The surface this nanobody covers on the YutD family protein from Amphibacillus runs from the N-terminus, along a strand, to a largely hydrophobic patch where sheet meets helix. Every structure and binding outcome here is a computed prediction, and none has been measured.

The target sequence is: MMLEVEVEGQTYQVVENFKDGFQEKAFVERFSDILTKYDFIVGDWGYEQLRLKGFFDDQNTKASFDTKASTIDDYLYEYCNFGCAYFIVKRMG

The starting nanobody, our first lead, is: QVQLQESGGGLVQAGGSLRLSCAVSGIAVDMLQMYWYRQAPGKQRELVAIITTAGSTDYADSAKGRFTISRDNTKNTVYLQMDNLKPEDTAVYYCNALRILKEYWGQGTQVTVSS

Backbone model:
């Protein structure tokens, strides 16, 4: 069963949870309302604190070259190399 | 690059057991969240079992207590052990992986359970 979390009036589904990277308290503490515009949020533990970055579905007209969901693997390679814990949440509404 | 290949299907009598294998190439198997699905003729594909990258498992109600998903990192393979098989378990079984919003599917292996 996929986990859901509500933050800033928006519901997210945890669609990927690599090495148990999703920790609800940390996600809520790092969340900013500017992230609500994105279709996906990637969280990684490649540095000292959880880092959140928003991405758009590739078909979303708001997507630019560096915010398309298809570039998440490049982002994780750069910031989360060699298997740091990470997660991906999808905006549900 | 990432490829999944199922094997181990076949014909088995009700009450019997079968072990399916999903060989993974192109990536270490513990980098993938892995699933087994099945699809009987004329029915929707249904989830059977999940194993996460951390190794946690979960099962559909129809499989719980009878099926076990497992992973062998040295063989880069995921297994589905199916015990106490019933005719309603007859289906094509697929392994599936999800990584960074990309899905990978094997071609499927037929399991037929006779009464």
């Amino acid at each position: 069963m996929m986990l859901e979390v509500e933050v800033e009036g928006q519901t997210y589904q945890v669609v990927e949870n690599f090495k148990d990277g999703f920790q609800e308290k940390a996600f809520v503490e790092r969340f900013s309302d500017i992230l609500t515009k994105y279709d996906f949020i990637v969280g990684d533990w490649g540095y000292e604190q959880l880092r959140l970055k928003g991405f758009f579905d590739d078909q979303n007209t708001k997507a630019s070259f560096d915010t398309k969901a298809s570039t998440i693997d490049d982002y994780l390679y750069e910031y989360c190399n060699f298997g740091c814990a990470y997660f991906i949440v999808k905006r549900m509404g | 690059q990432v490829q999944l290949q199922e094997s181990g299907g076949g014909l088995v009598q009700a009450g019997g057991s079968l072990r399916l294998s999903c060989a993974v190439s192109g990536i270490a198997v513990d980098m993938l969240q892995m699933y087994w699905y099945r699809q009987a003729p004329g029915k929707q594909r249904e989830l059977v079992a999940i194993i996460t990258t951390a190794g946690s498992t979960d099962y559909a109600d129809s499989a719980k207590g009878r099926f076990t998903i497992s992973r062998d990192n040295t063989k880069n393979t995921v297994y589905l052990q199916m015990d106490n098989l019933k005719p309603e378990d007859t289906a094509v079984y697929y392994c599936n992986a999800l990584r960074i919003l990309k899905e990978y599917w094997g071609q499927g292996t037929q399991v037929t359970v006779s009464s």

Numbering is sequential along each chain and follows no antibody scheme. Mutations are always in the binder.

The first variant makes L98V and L101R in CDR3. L98 rests against target E16, while L101 forms a backbone hydrogen bond with E16 and lies on target F40 and I88. The pair is predicted to impair binding, and no reliable complex emerges. A charge on the hydrophobic patch is a plausible cause, though L98V may contribute.

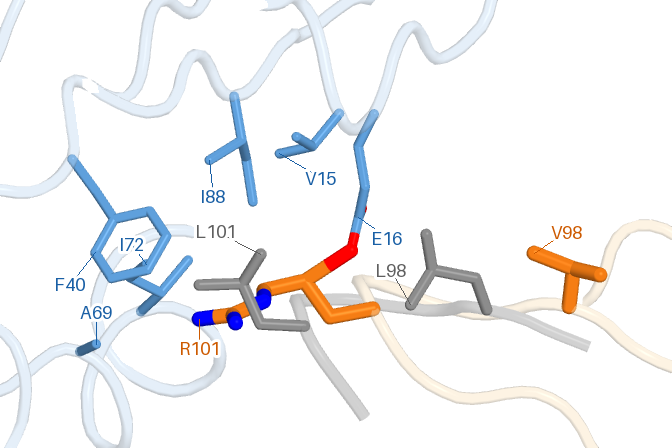
L101R and L98V are shown near target E16, F40 and I88, with old side chains gray, new ones orange and target residues blue. The close-ups each come from a single predicted structure, whose polar contacts are dashed; the text goes by what most predictions agree on, which may be fewer bonds.

L101H alone replaces the same leucine over target F40 and I88. The predicted effect is negative, with no settled pose. Here histidine apparently cannot stand in for leucine's packing.

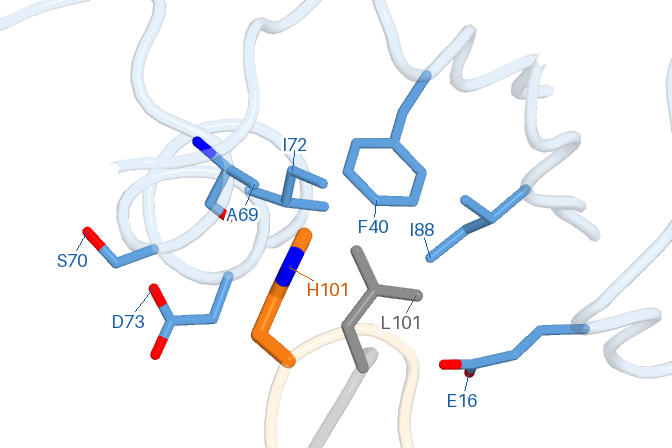
L101H is overlaid on the earlier pose, beside target F40, I72 and I88.

In CDR2, T53S and D58S change a threonine that touches target F18 and hydrogen-bonds to the K19 backbone, and an aspartate that grazes target M1. Predicted binding is about unchanged, so the starting design stays. The serines keep these contacts, suggesting that threonine's methyl group adds little.

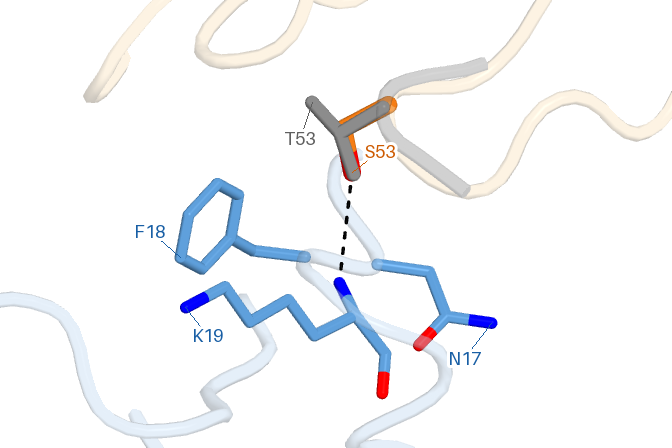
T53S is shown with target N17, F18 and K19.

L101A trims the leucine on target F40 and I88 to a methyl group. This is expected to reduce affinity, and the pose becomes uncertain. Alanine is probably too short to cover the patch.

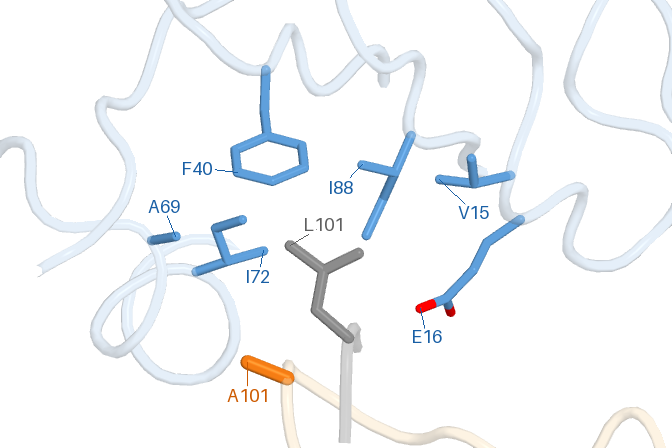
L101A is overlaid on the earlier pose, near target E16, F40 and I88.

M31F replaces a CDR1 methionine that leans on target F18. The predicted effect is neutral, and the mutation is not kept. The ring retains F18 and reaches target F82, an added contact that brings no evident gain.

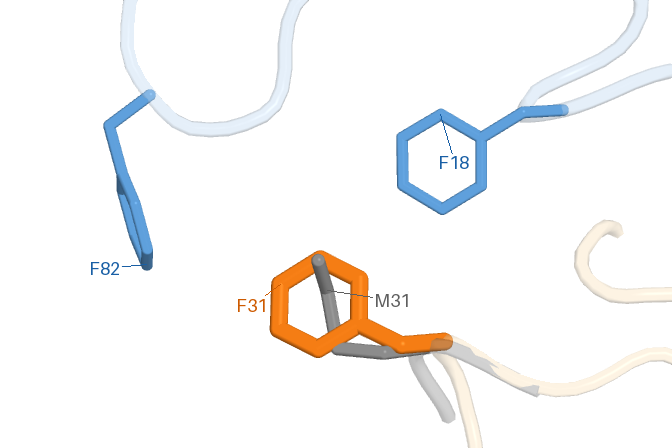
M31F is shown with target F18 and F82.

R99E reverses the charge of an arginine that brushes target E16 and Y86, while L101F enlarges the leucine on target F40 and I88. Together they are predicted to diminish binding, leaving no dependable pose. Repulsion from E16 or a poorly fitting ring could be responsible.

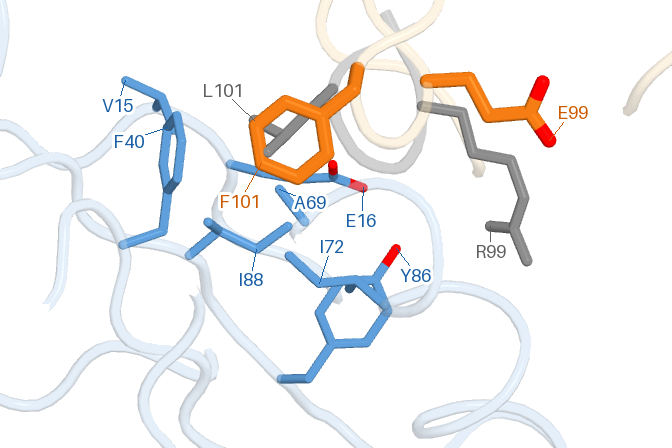
L101F and R99E are shown near target E16, F40, Y86 and I88.

I100Y changes a CDR3 isoleucine that makes a backbone hydrogen bond with target E16 and sits against the helical residues I72, D73 and L76. It is predicted to improve binding and becomes the current lead. Tyrosine keeps those contacts and adds target Y86, and binder L101 now reaches target I72. Broader packing between helix and sheet likely explains the gain.

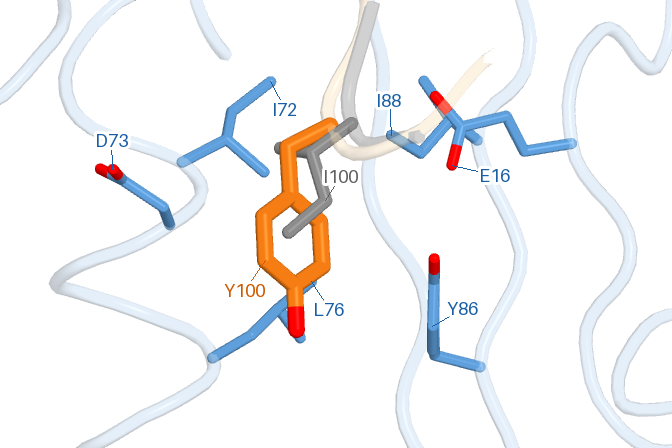
I100Y is shown among target I72, D73, L76 and Y86.

M31E, D58Y and L101H alter the methionine on target F18, the aspartate near M1, and the leucine on F40, I72 and I88. The predicted effect is strongly negative, with no convincing complex. Making two hydrophobic contacts more polar may be the cost, but the mutations cannot be separated.

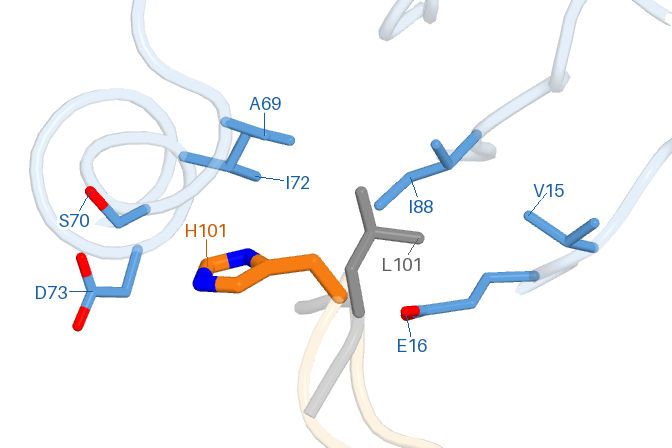
L101H is overlaid on the earlier pose, near target A69, I72 and I88.

The next variant combines D58Y, L98T and Y100S. D58 skims target M1, L98 lies on target V15 and E16, and Y100 spans target I72, D73, L76 and Y86. The combination is predicted to boost binding greatly, and all three mutations enter the current lead. Y58 rests on target M2, T98 hydrogen-bonds to E16, and S100 gives up L76 but makes backbone hydrogen bonds with both E16 and Y86. Binder Q33 also gains contact with M2 and hydrogen bonds to the target backbone at V15 and N17. Smaller CDR3 side chains may let the nanobody settle closer to the strand, although no single mutation can take the credit.

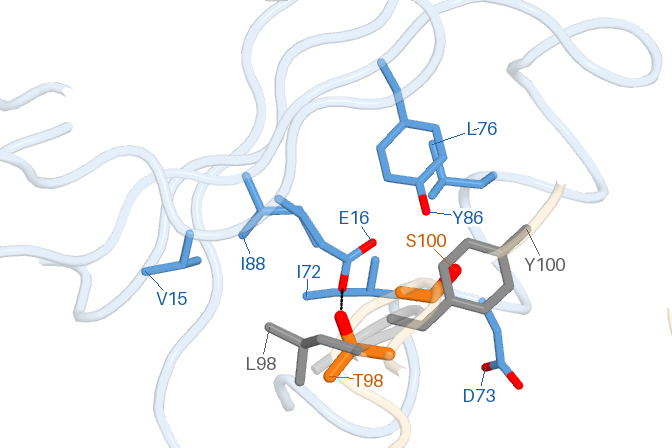
Y100S and L98T are shown with target V15, E16, I72, D73 and Y86.

On this background, M31E and L101H again replace the methionine on target F18 and the leucine on F40, I72 and I88. They are expected to reduce affinity sharply, and the binder has no clear placement. Glutamate is probably a poor partner for the F18 ring, though histidine's share is unknown.

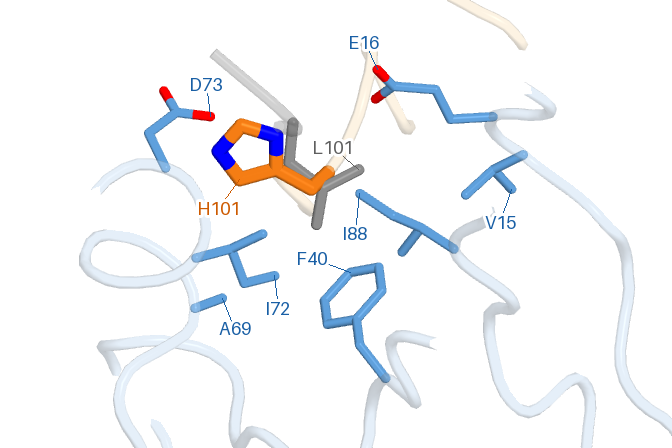
L101H is shown near target F40, A69, I72 and I88.

V29I changes a CDR1 valine with no lasting target contact, and S100I restores isoleucine where serine engages target E16, Y86, I72 and D73. The pair is predicted to impair binding severely, with no trustworthy pose. A branched side chain at 100 may no longer fit the rearranged interface, or V29I may disturb CDR1.

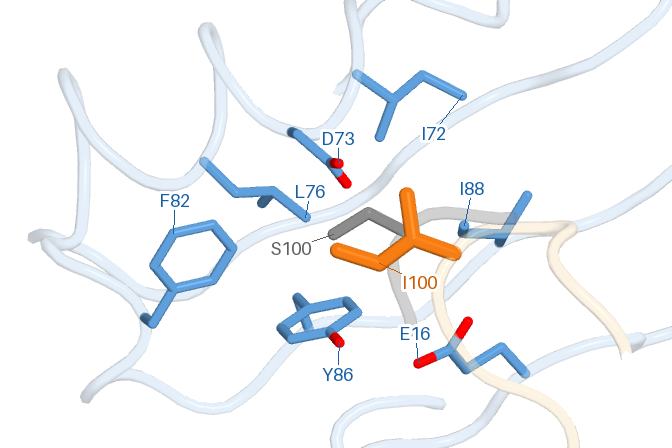
S100I is shown among target E16, I72, D73 and Y86.

I50V, A54L and Y59R all fall in CDR2, where I50 presses on target M2, A54 grazes target K19 and D20, and Y59 just reaches target M1. The predicted effect is large and negative, and the complex is poorly defined. Lost packing on M2 and crowding around position 54 are both possible causes.

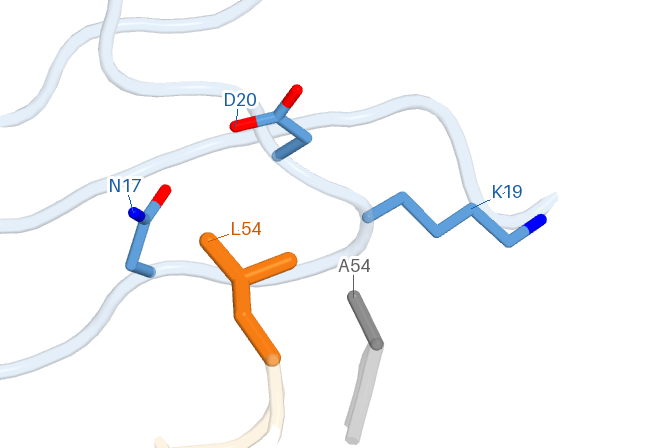
A54L is shown beside target N17, K19 and D20.

L32A shortens a CDR1 leucine that makes no consistent target contact, and L101H replaces the leucine on target F40, I72 and I88. This variant is expected to enhance affinity and becomes the current lead. H101 keeps its backbone bond with E16 and its contacts with F40 and I72, trading I88 for target A69. Binder M31 gains target K19, while T98 loses its hydrogen bond to E16 and S100 leaves I72. These contacts do not clearly explain the gain. Since L101H alone was unfavorable in the starting design, its effect may depend on L32A or the other accumulated mutations.

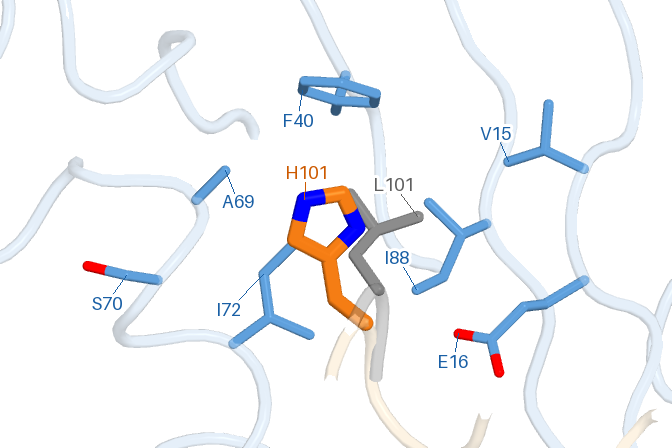
L101H is shown with target E16, F40, A69 and I72.

A54L, T57A and S100L change an alanine at the edge of target D20, a threonine without a regular target partner, and the serine held by target E16, Y86 and D73. They are predicted to diminish binding greatly, and no stable placement is found. Added bulk at 54 or 100 is again a suspect, though neither is isolated.

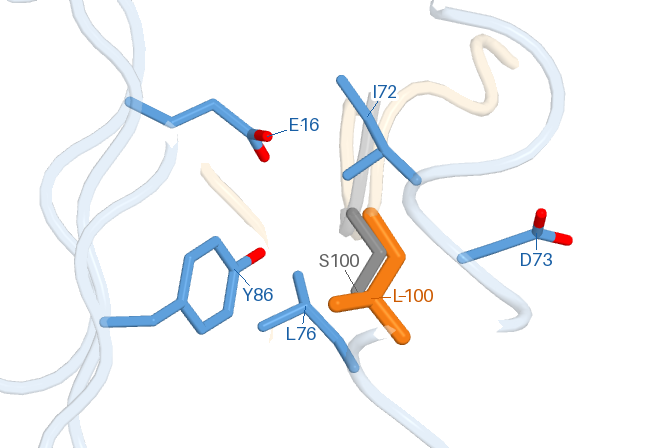
S100L is overlaid on the earlier pose, near target E16, D73 and Y86.

Y59T replaces a tyrosine that only brushes target M1. It is predicted to impair binding. Threonine makes no persistent target contact, but so faint a loss hardly explains the result; the ring may instead help support CDR2.

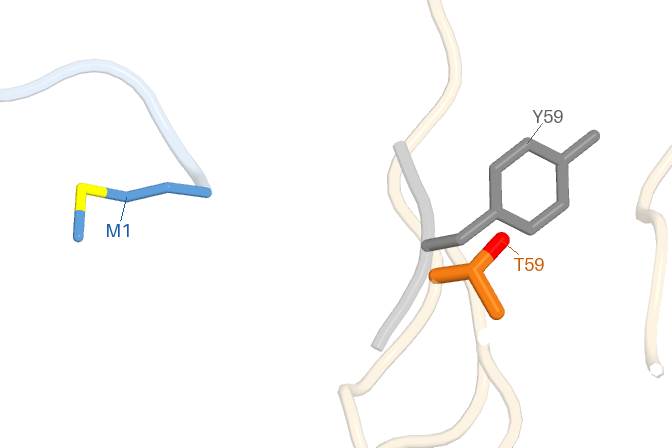
Y59T is shown with target M1.

Q33Y and T53E change two residues that hydrogen-bond to the target backbone, Q33 at V15 and N17 and T53 at K19, and that also touch target M2 and F18 respectively. The pair is expected to reduce affinity markedly, with no credible complex. Probably the larger side chains cannot reproduce those bonds, and glutamate lacks threonine's hydroxyl donor.

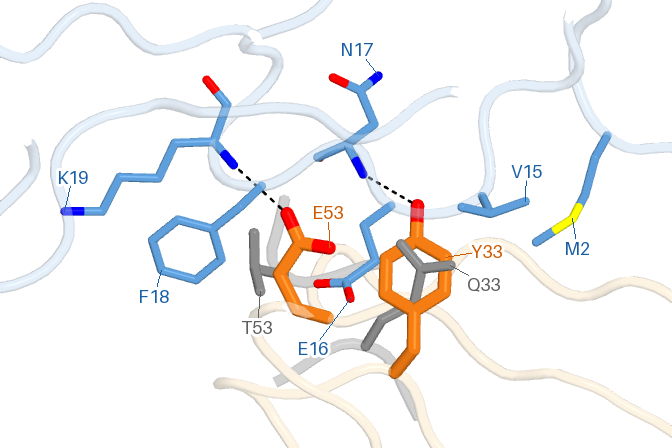
Q33Y and T53E are shown near target M2, V15, N17, F18 and K19.

H101R replaces the histidine that lies on target F40, A69 and I72. The predicted effect is strongly negative, and the pose is unresolved. A long, charged side chain seems ill suited to this patch, consistent with the first variant.

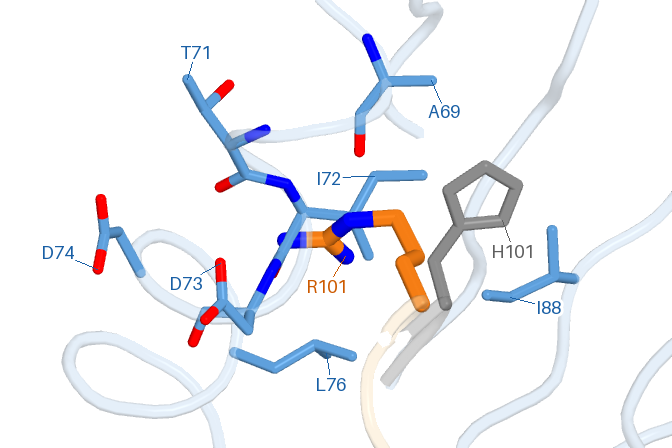
H101R is overlaid on the earlier pose, near target A69, I72 and D73.

The best design overall carries L32A, D58Y, L98T, I100S and L101H. It is predicted to bind far better than the start, with a confidently modelled interface.

Its sequence is: QVQLQESGGGLVQAGGSLRLSCAVSGIAVDMAQMYWYRQAPGKQRELVAIITTAGSTYYADSAKGRFTISRDNTKNTVYLQMDNLKPEDTAVYYCNATRSHKEYWGQGTQVTVSS

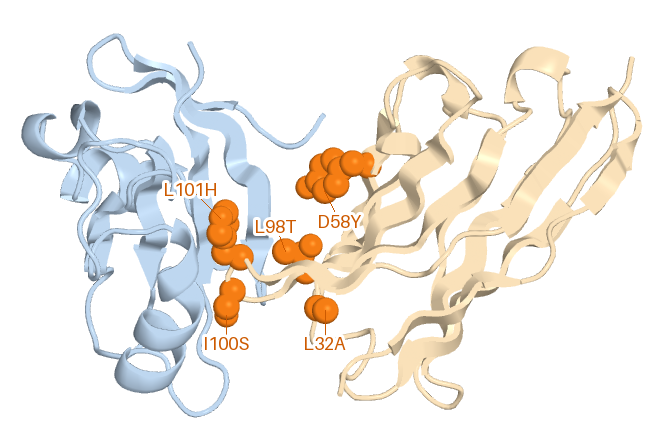
The whole final complex is shown with the target pale blue, the binder pale orange and the side chains that differ from the start as orange spheres.

The predictions favor a binder that follows the target's V15 to K19 stretch with hydrogen bonds. Binder Q33, Y35 and T53 engage the target backbone, and positions 100 and 101 make backbone bonds with target E16. Position 53 suits a small hydroxyl side chain, with serine matching threonine in the starting design. Packing flanks these bonds: binder M31 and R99 cover target F18, binder L47, I50 and Y58 gather around target M1 and M2, and binder K102 lies against target D73. Methionine or phenylalanine serves at 31, and tyrosine is preferred to threonine at 59.

In CDR3, the preferences depend on context. Tyrosine beats isoleucine at 100, but the largest predicted gain comes with small polar residues at 98 and 100 together with Y58. Position 101 favors a medium-sized, uncharged side chain over target F40 and I72: leucine, or histidine in the final combination with A32. The predictions argue against alanine or arginine there. Less certainly, because these mutations came in groups, they also disfavor glutamate at 31, 53 or 99, extra bulk at 33 or 54, and a return to large aliphatic residues at 100.